# Nanobody substitutions against a Bradyrhizobium DUF1488 family protein

Target, a DUF1488 family protein from Bradyrhizobium: MSDGLPEMPLTSDPSGEFDASNNEALFFAMFAGDDRIDCRVDIAALRDRAAPDGTSPNDLIETFKRHRSTIERIASEQYDTGATMPVVRTHQLTPG

Starting nanobody, numbered sequentially along the chain: QVQLVESGGGLVQAGGSLRLSCAASGFTSSIRPMAWYRQAPGKEREWVAAISASGSNTRYADSVKGRFTISRDNAKNTVYLQMNSLKPEDTAVYYCNVATISSSGIPDEYWGQGTQVTVSA

Co-folded model of the target and the binder:
Amino acid sequence: MSDGLPEMPLTSDPSGEFDASNNEALFFAMFAGDDRIDCRVDIAALRDRAAPDGTSPNDLIETFKRHRSTIERIASEQYDTGATMPVVRTHQLTPG
Amino acid sequence: QVQLVESGGGLVQAGGSLRLSCAASGFTSSIRPMAWYRQAPGKEREWVAAISASGSNTRYADSVKGRFTISRDNAKNTVYLQMNSLKPEDTAVYYCNVATISSSGIPDEYWGQGTQVTVSA
């Protein structure tokens, strides 16, 4: 089955862990099989989506959690086209 | 200090083969996903192939599927690109690429100096 299908998506981290200690980006893992792929989402992207939630550190974490599936889909798409560390940026994060 | 060194480029006739190597050094403790890119004169750099840390997940641009194979030998910290059925359109400088996160949490991206591949008709 090597017919060029583009769906070799990353899978979610079953631990659900993330690192929000950096003030420029939130980091999380995804997996290509057993292989860890480091990913990130810009804090600016979360802040732009946080208008109904507020922008405190806890608010941005809740924004991440609420949008995590969309963020991960975007990261997986970037991985499929060559990214070795996917980055989700402001314009990529749309309401889902 | 991450360093990437590509080798194996050269002049080859259409239909021929070359094998590129990318030797990586300076990683403190982790094997990373890596990718090959290429840039032809006057064109933007384009992605060619990528490989996961273990080597079990590989991905290819449509233009090279079926002709190129990416692989790695983690004991040597080296990634390979086997290029078969080469076409003049494959003429480019080939670069390997890795991204890391520094100890201060800043993403860093590293590129090699590149190796020239020239495919004559």

All structures and outcomes here are computed predictions, and none has been tested in the lab.

## Loop contacts near target T84 and R40

Trial 1 is P33E, in CDR1, and its predicted effect is negative. The binder's P33 rests against target I37 and T84, whereas the glutamate variant has no reliable bound pose. A long, charged side chain probably suits this close, uncharged contact poorly.

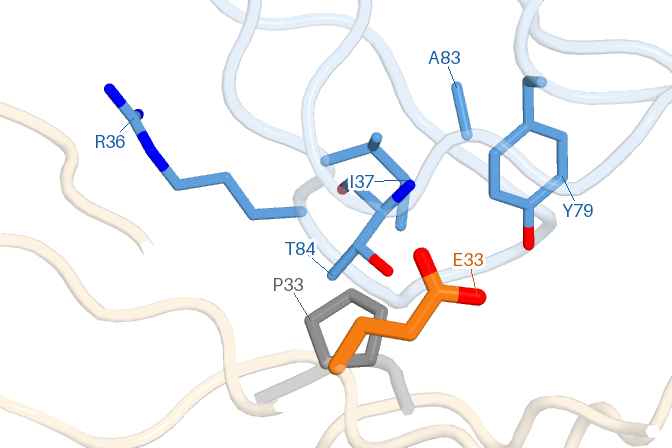
P33E near target I37 and T84, with the old side chain in gray, the new one in orange and target residues in blue. Only one of the repeated predictions is pictured each time, with dashes for its possible hydrogen bonds; some don't hold up in repeat predictions, and the text doesn't count them.

Trial 2, P107E in CDR3, also has a negative predicted effect. The proline lies against target R40, so glutamate might look like a natural salt-bridge partner, but the complex can no longer be modelled with confidence. Proline's restraint on the loop may matter more than the opposite charge.

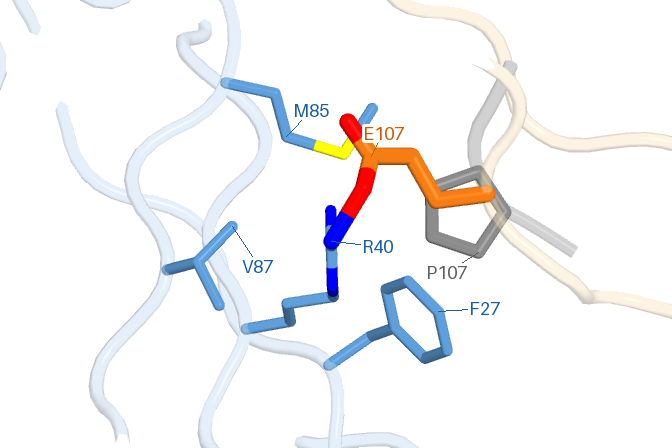
P107E with target F27, R40, M85 and V87.

Trial 3 combines P33I/M34F in CDR1 with S54A in CDR2, and the prediction is negative. In the parent sequence, P33 meets target I37 and T84, M34 grazes T84, and S54 hydrogen-bonds to target D35 through both backbone and side chain. The variant's placement is uncertain. Added bulk or the missing hydroxyl could be responsible, and the starting sequence stays.

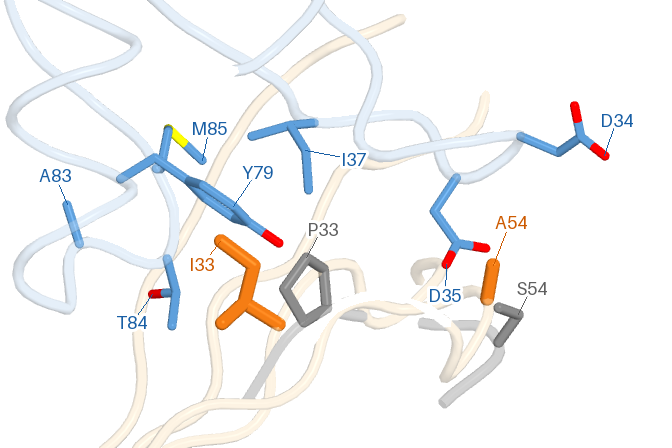
P33I and S54A laid onto the parent's pose, near target D35, I37 and T84.

## Target D35 and the surrounding loops

Trial 4 makes S52T in CDR2, with a positive predicted effect. Like serine, threonine sits against target D35 and hydrogen-bonds to it, and the binder's S56 now bonds to D35 too. The branched side chain may steady the loop while keeping the hydroxyl that suits a carboxylate. S52T joins the parent sequence.

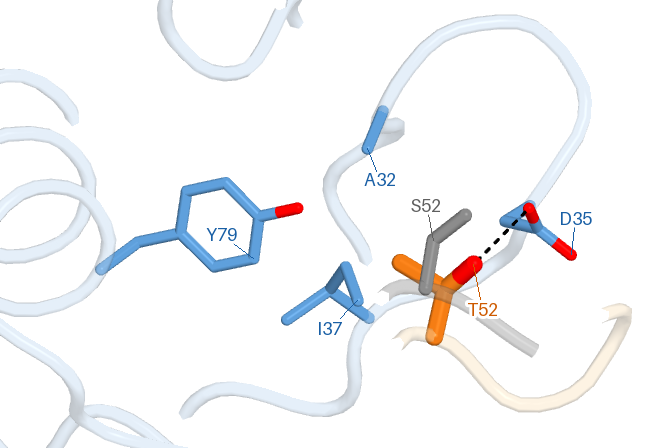
S52T with target A32, D35, I37 and Y79.

For trial 5, I101R in CDR3, the predicted effect is neutral. Isoleucine touches target F27 and M85. Arginine keeps F27, gives up M85 and forms a salt bridge with target D19, while the binder's N97 gains a hydrogen bond to target T84. Gains and losses seem to cancel, so the parent keeps I101.

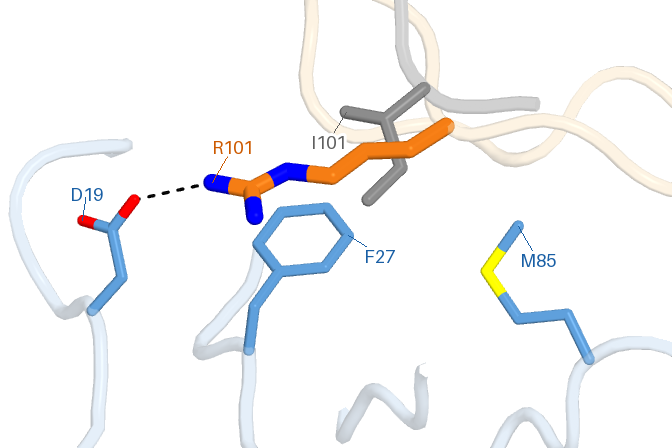
I101R with target D19, F27 and M85.

Trial 6 spans the three CDRs with A35E/R59V/I106T, and the predicted effect is strongly negative. The binder's A35 only brushes target G82 and T84, R59 lies along target Y79 and hydrogen-bonds to its backbone and side chain, and I106 has no lasting contact. No dependable pose remains. Valine cannot replace those hydrogen bonds, and glutamate may be awkward to bury, but neither is tested alone.

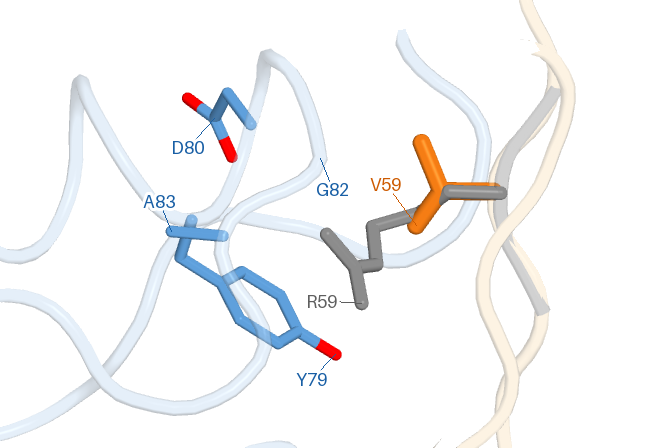
R59V laid onto the parent's pose, near target Y79, D80 and G82.

In trial 7, P33Q gives a large negative predicted effect. The CDR1 proline contacts target T84, and with glutamine the binding mode becomes uncertain. Glutamine is about the size of glutamate but uncharged, which suggests that length or polarity is a problem here even without a charge.

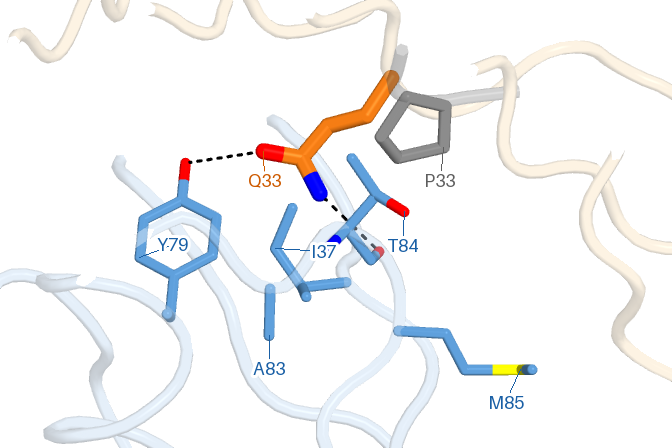
P33Q with target I37, Y79 and T84.

Trial 8, A53S in CDR2, is predicted to be neutral. Both residues make only glancing contact with target D35, and the added hydroxyl finds no hydrogen bond to the target. Alanine stays.

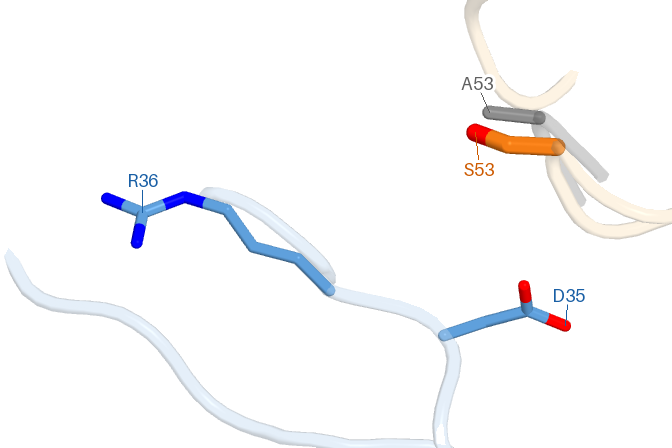
A53S beside target D35 and R36.

Trial 9 is T52F, and here the prediction is sharply negative. The binder's T52 nestles against target D35 and hydrogen-bonds to it, while the phenylalanine variant cannot be placed reliably. The ring has no hydroxyl and is probably too big for a site that accepts serine and threonine.

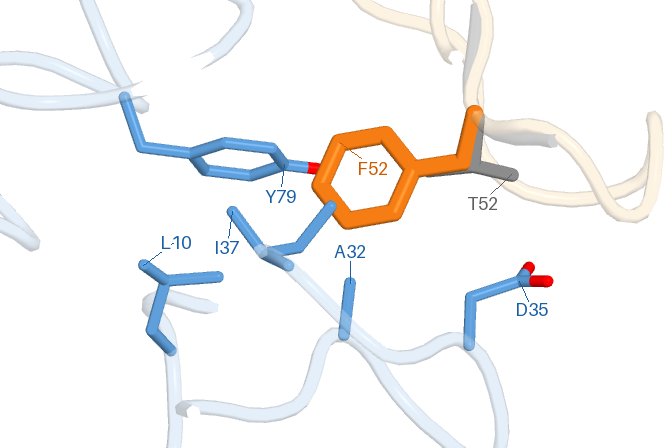
T52F laid onto the parent's pose, near target A32, D35, I37 and Y79.

## CDR3 against target F27 and M85

Trial 10, I101T, comes out negative in the prediction. Threonine still touches target F27 but loses isoleucine's contact with M85, and the binder's P107 comes away from F27. Arginine also gives up M85 in trial 5, but it gains a salt bridge, whereas threonine apparently offers nothing in exchange.

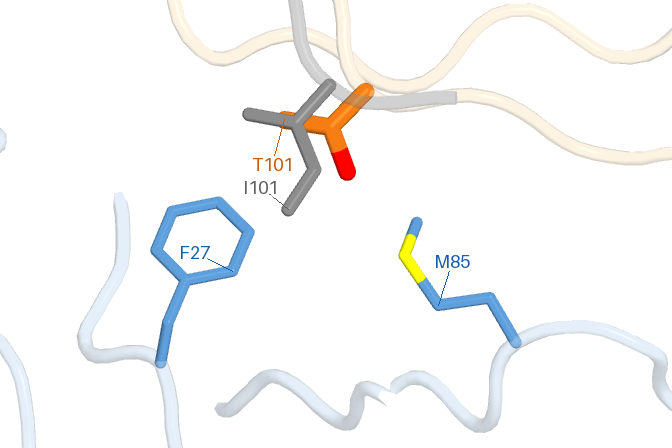
I101T with target F27 and M85.

With P107R in trial 11, the predicted effect is again negative. Proline contacts target F27 and R40, and arginine moves over to M85 and V87. Elsewhere, the binder's R59 trades its hydrogen bond to the target Y79 backbone for a salt bridge with D80. Both charges have now fared worse at 107, which points to proline's compact, rigid ring as the useful feature.

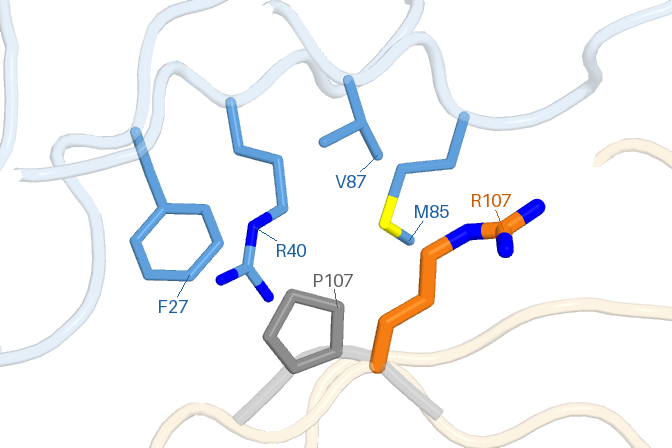
P107R with target F27, R40, M85 and V87.

Trial 12 alters CDR3 with T100S/G105F/P107A, for a negative predicted effect. Position 100 loses its faint contact with target M85. F105 leans on target N22 and F27, but the backbone hydrogen bond from G105 to N22 is gone. A107 touches M85 instead of F27 and R40. Replacing both a glycine and a proline may reshape the loop, though the substitutions cannot be judged separately. The parent still carries only S52T.

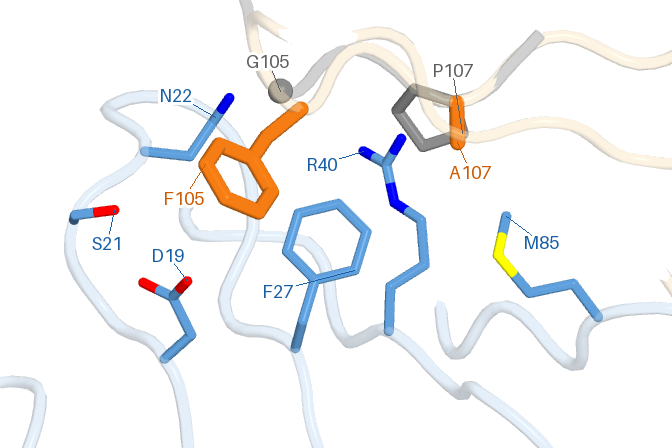
G105F and P107A near target N22, F27, R40 and M85.

## The loops around target I37 and D38

Trial 13 brings together S30P/P33A in CDR1 and I101R in CDR3, and the predicted effect is positive. Position 30 has no persistent target contact before or after, and A33 keeps proline's contact with target T84. R101 leaves target F27 and M85 for a salt bridge with D38. Both it and the binder's R32 now lie near the like-charged target R36. The binder's N97 gains a hydrogen bond to T84, while G105 loses its bond to N22.

Since I101R alone is neutral, the gain probably involves the CDR1 substitutions, perhaps through loop shape, but the contacts do not settle this. All three enter the parent sequence.

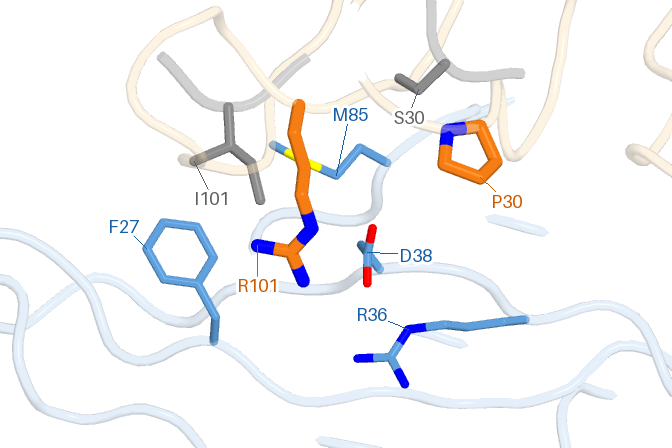
I101R and S30P, with target F27, R36, D38 and M85.

Trial 14 is A33M/N57S/P107N, one substitution in each CDR, and its predicted effect is strongly negative. In the parent, A33 touches target T84, N57 meets target A32 and hydrogen-bonds to Y79, and P107 lies against F27 and D38. The variant has no trustworthy pose. A long residue at 33 and the loss of P107 both echo earlier setbacks, so little can be said about N57S.

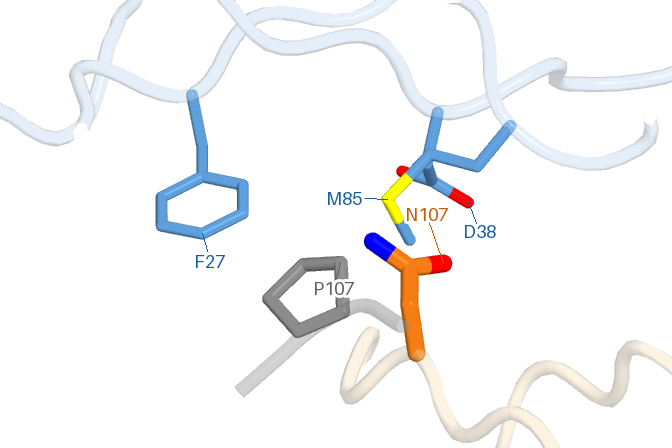
P107N with target F27, D38 and M85.

For trial 15, A33Q/S54K/A99T, the prediction is heavily negative as well. The binder's A33 and A99, the latter in CDR3, both sit against target T84, and S54 hydrogen-bonds to D35. Afterwards, the docking is too uncertain to interpret. Lysine could in principle pair with D35, but this variant also enlarges both alanines, and glutamine at 33 has already done badly alone.

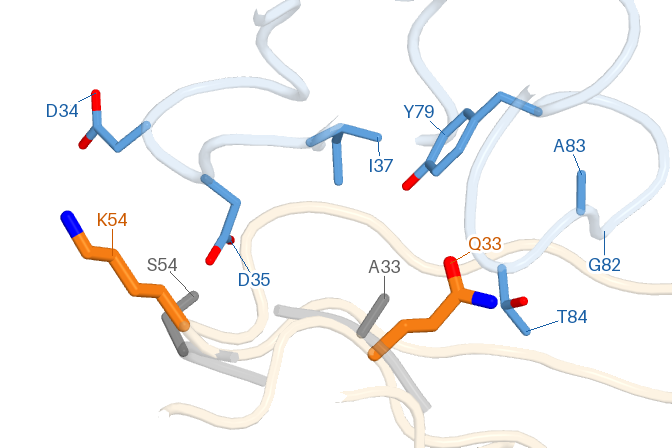
S54K and A33Q near target D35, I37 and T84.

## The target stretch from Y79 to T84

Trial 16, A33G/R59N/N97F, has a large negative predicted effect. The parent's A33 contacts target T84, N97 at the base of CDR3 hydrogen-bonds to T84, and R59 runs along Y79 and D80, bonding to the Y79 backbone. No clear pose emerges for the variant. Glycine removes the methyl, asparagine shortens the reach and phenylalanine lacks the amide, and any of these could contribute.

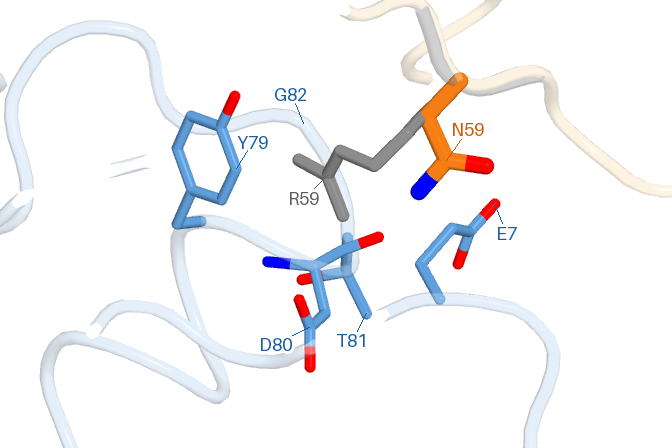
R59N laid onto the parent's pose, near target E7, Y79 and D80.

In trial 17, R32A/R59W/A99V is predicted to be strongly negative. R32 in CDR1 forms a salt bridge with target D38 and touches R36, R59 engages Y79 and D80, and A99 meets T84. The resulting complex is poorly defined. Removing arginines beside acidic target residues is a plausible cause, as is crowding T84 with valine. The parent from trial 13 stays.

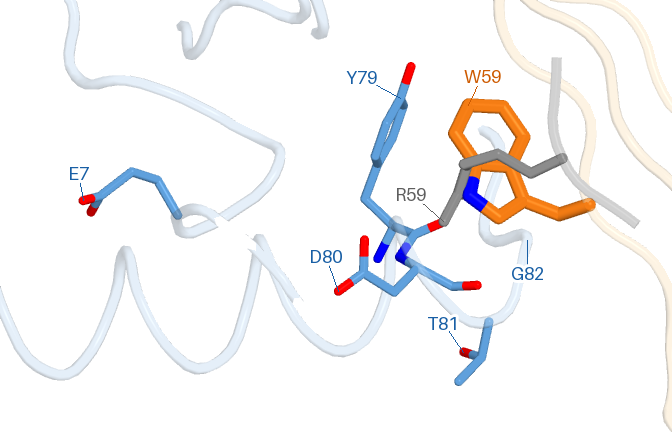
R59W with target E7, Y79 and D80.

Trial 18 makes A50L in CDR2, and the predicted effect is positive. Alanine only skims target G82, whereas leucine reaches Y79, G82 and T84, probably filling space left empty before. The binder's N57 leaves Y79 and hydrogen-bonds to target D35 and the A32 backbone, while R59 loses its bond to the Y79 backbone. The added hydrophobic contact seems to outweigh those losses, and A50L is kept.

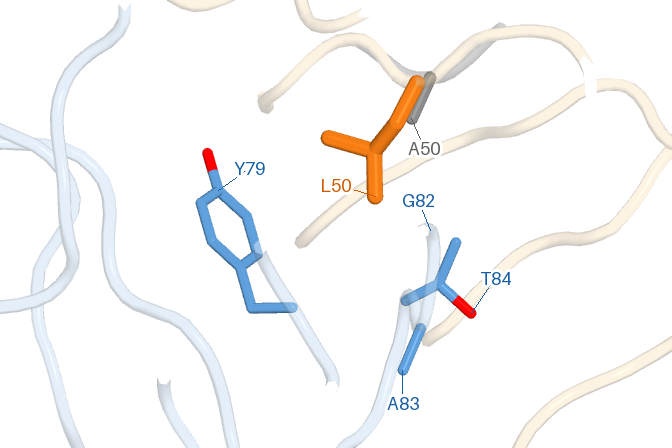
A50L with target Y79, G82, A83 and T84.

## What the target wants from a binder

The best design carries S30P/P33A/A50L/S52T/I101R. It is predicted to be far better than the start, with a confidently modelled interface.

Final nanobody: QVQLVESGGGLVQAGGSLRLSCAASGFTSPIRAMAWYRQAPGKEREWVALITASGSNTRYADSVKGRFTISRDNAKNTVYLQMNSLKPEDTAVYYCNVATRSSSGIPDEYWGQGTQVTVSA

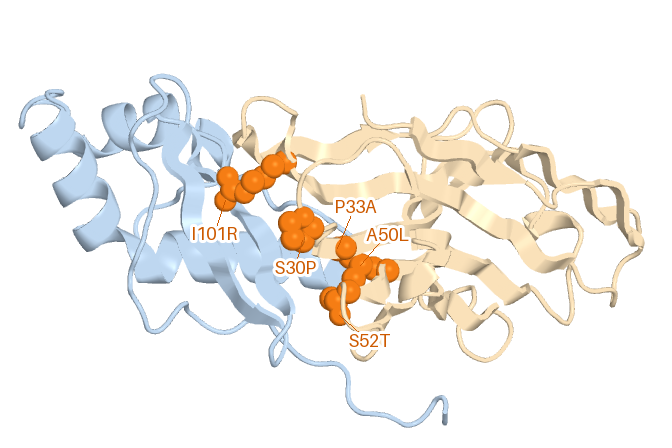
The whole final complex, with the target in pale blue, the binder in pale orange and side chains that differ from the start as orange spheres.

Along target Y79 to T84, the predictions favor leucine at binder position 50, with compact residues at 33 (alanine or proline) and 99 (alanine). Framework W47 lies against target T81 and G82, while the binder's Y37 and N97 hydrogen-bond to the G82 backbone and T84, respectively.

Around target D35, they favor small hydrogen-bond donors: threonine at binder position 52, supported by S54 and N57. Arginines serve the other acidic sites, with the binder's R32 and R101 pairing with target D38, and R59 with E7 and D80. Target F27 takes nonpolar contact from the binder's I106 and P107, and the proline also reaches M85.

The predictions argue against long polar residues at binder position 33, an aromatic ring at 52, threonine at 101 and either charge at 107. Every variant that replaces S54, R59 or A99 also does worse, although always alongside other substitutions, so the case for keeping those residues is less direct.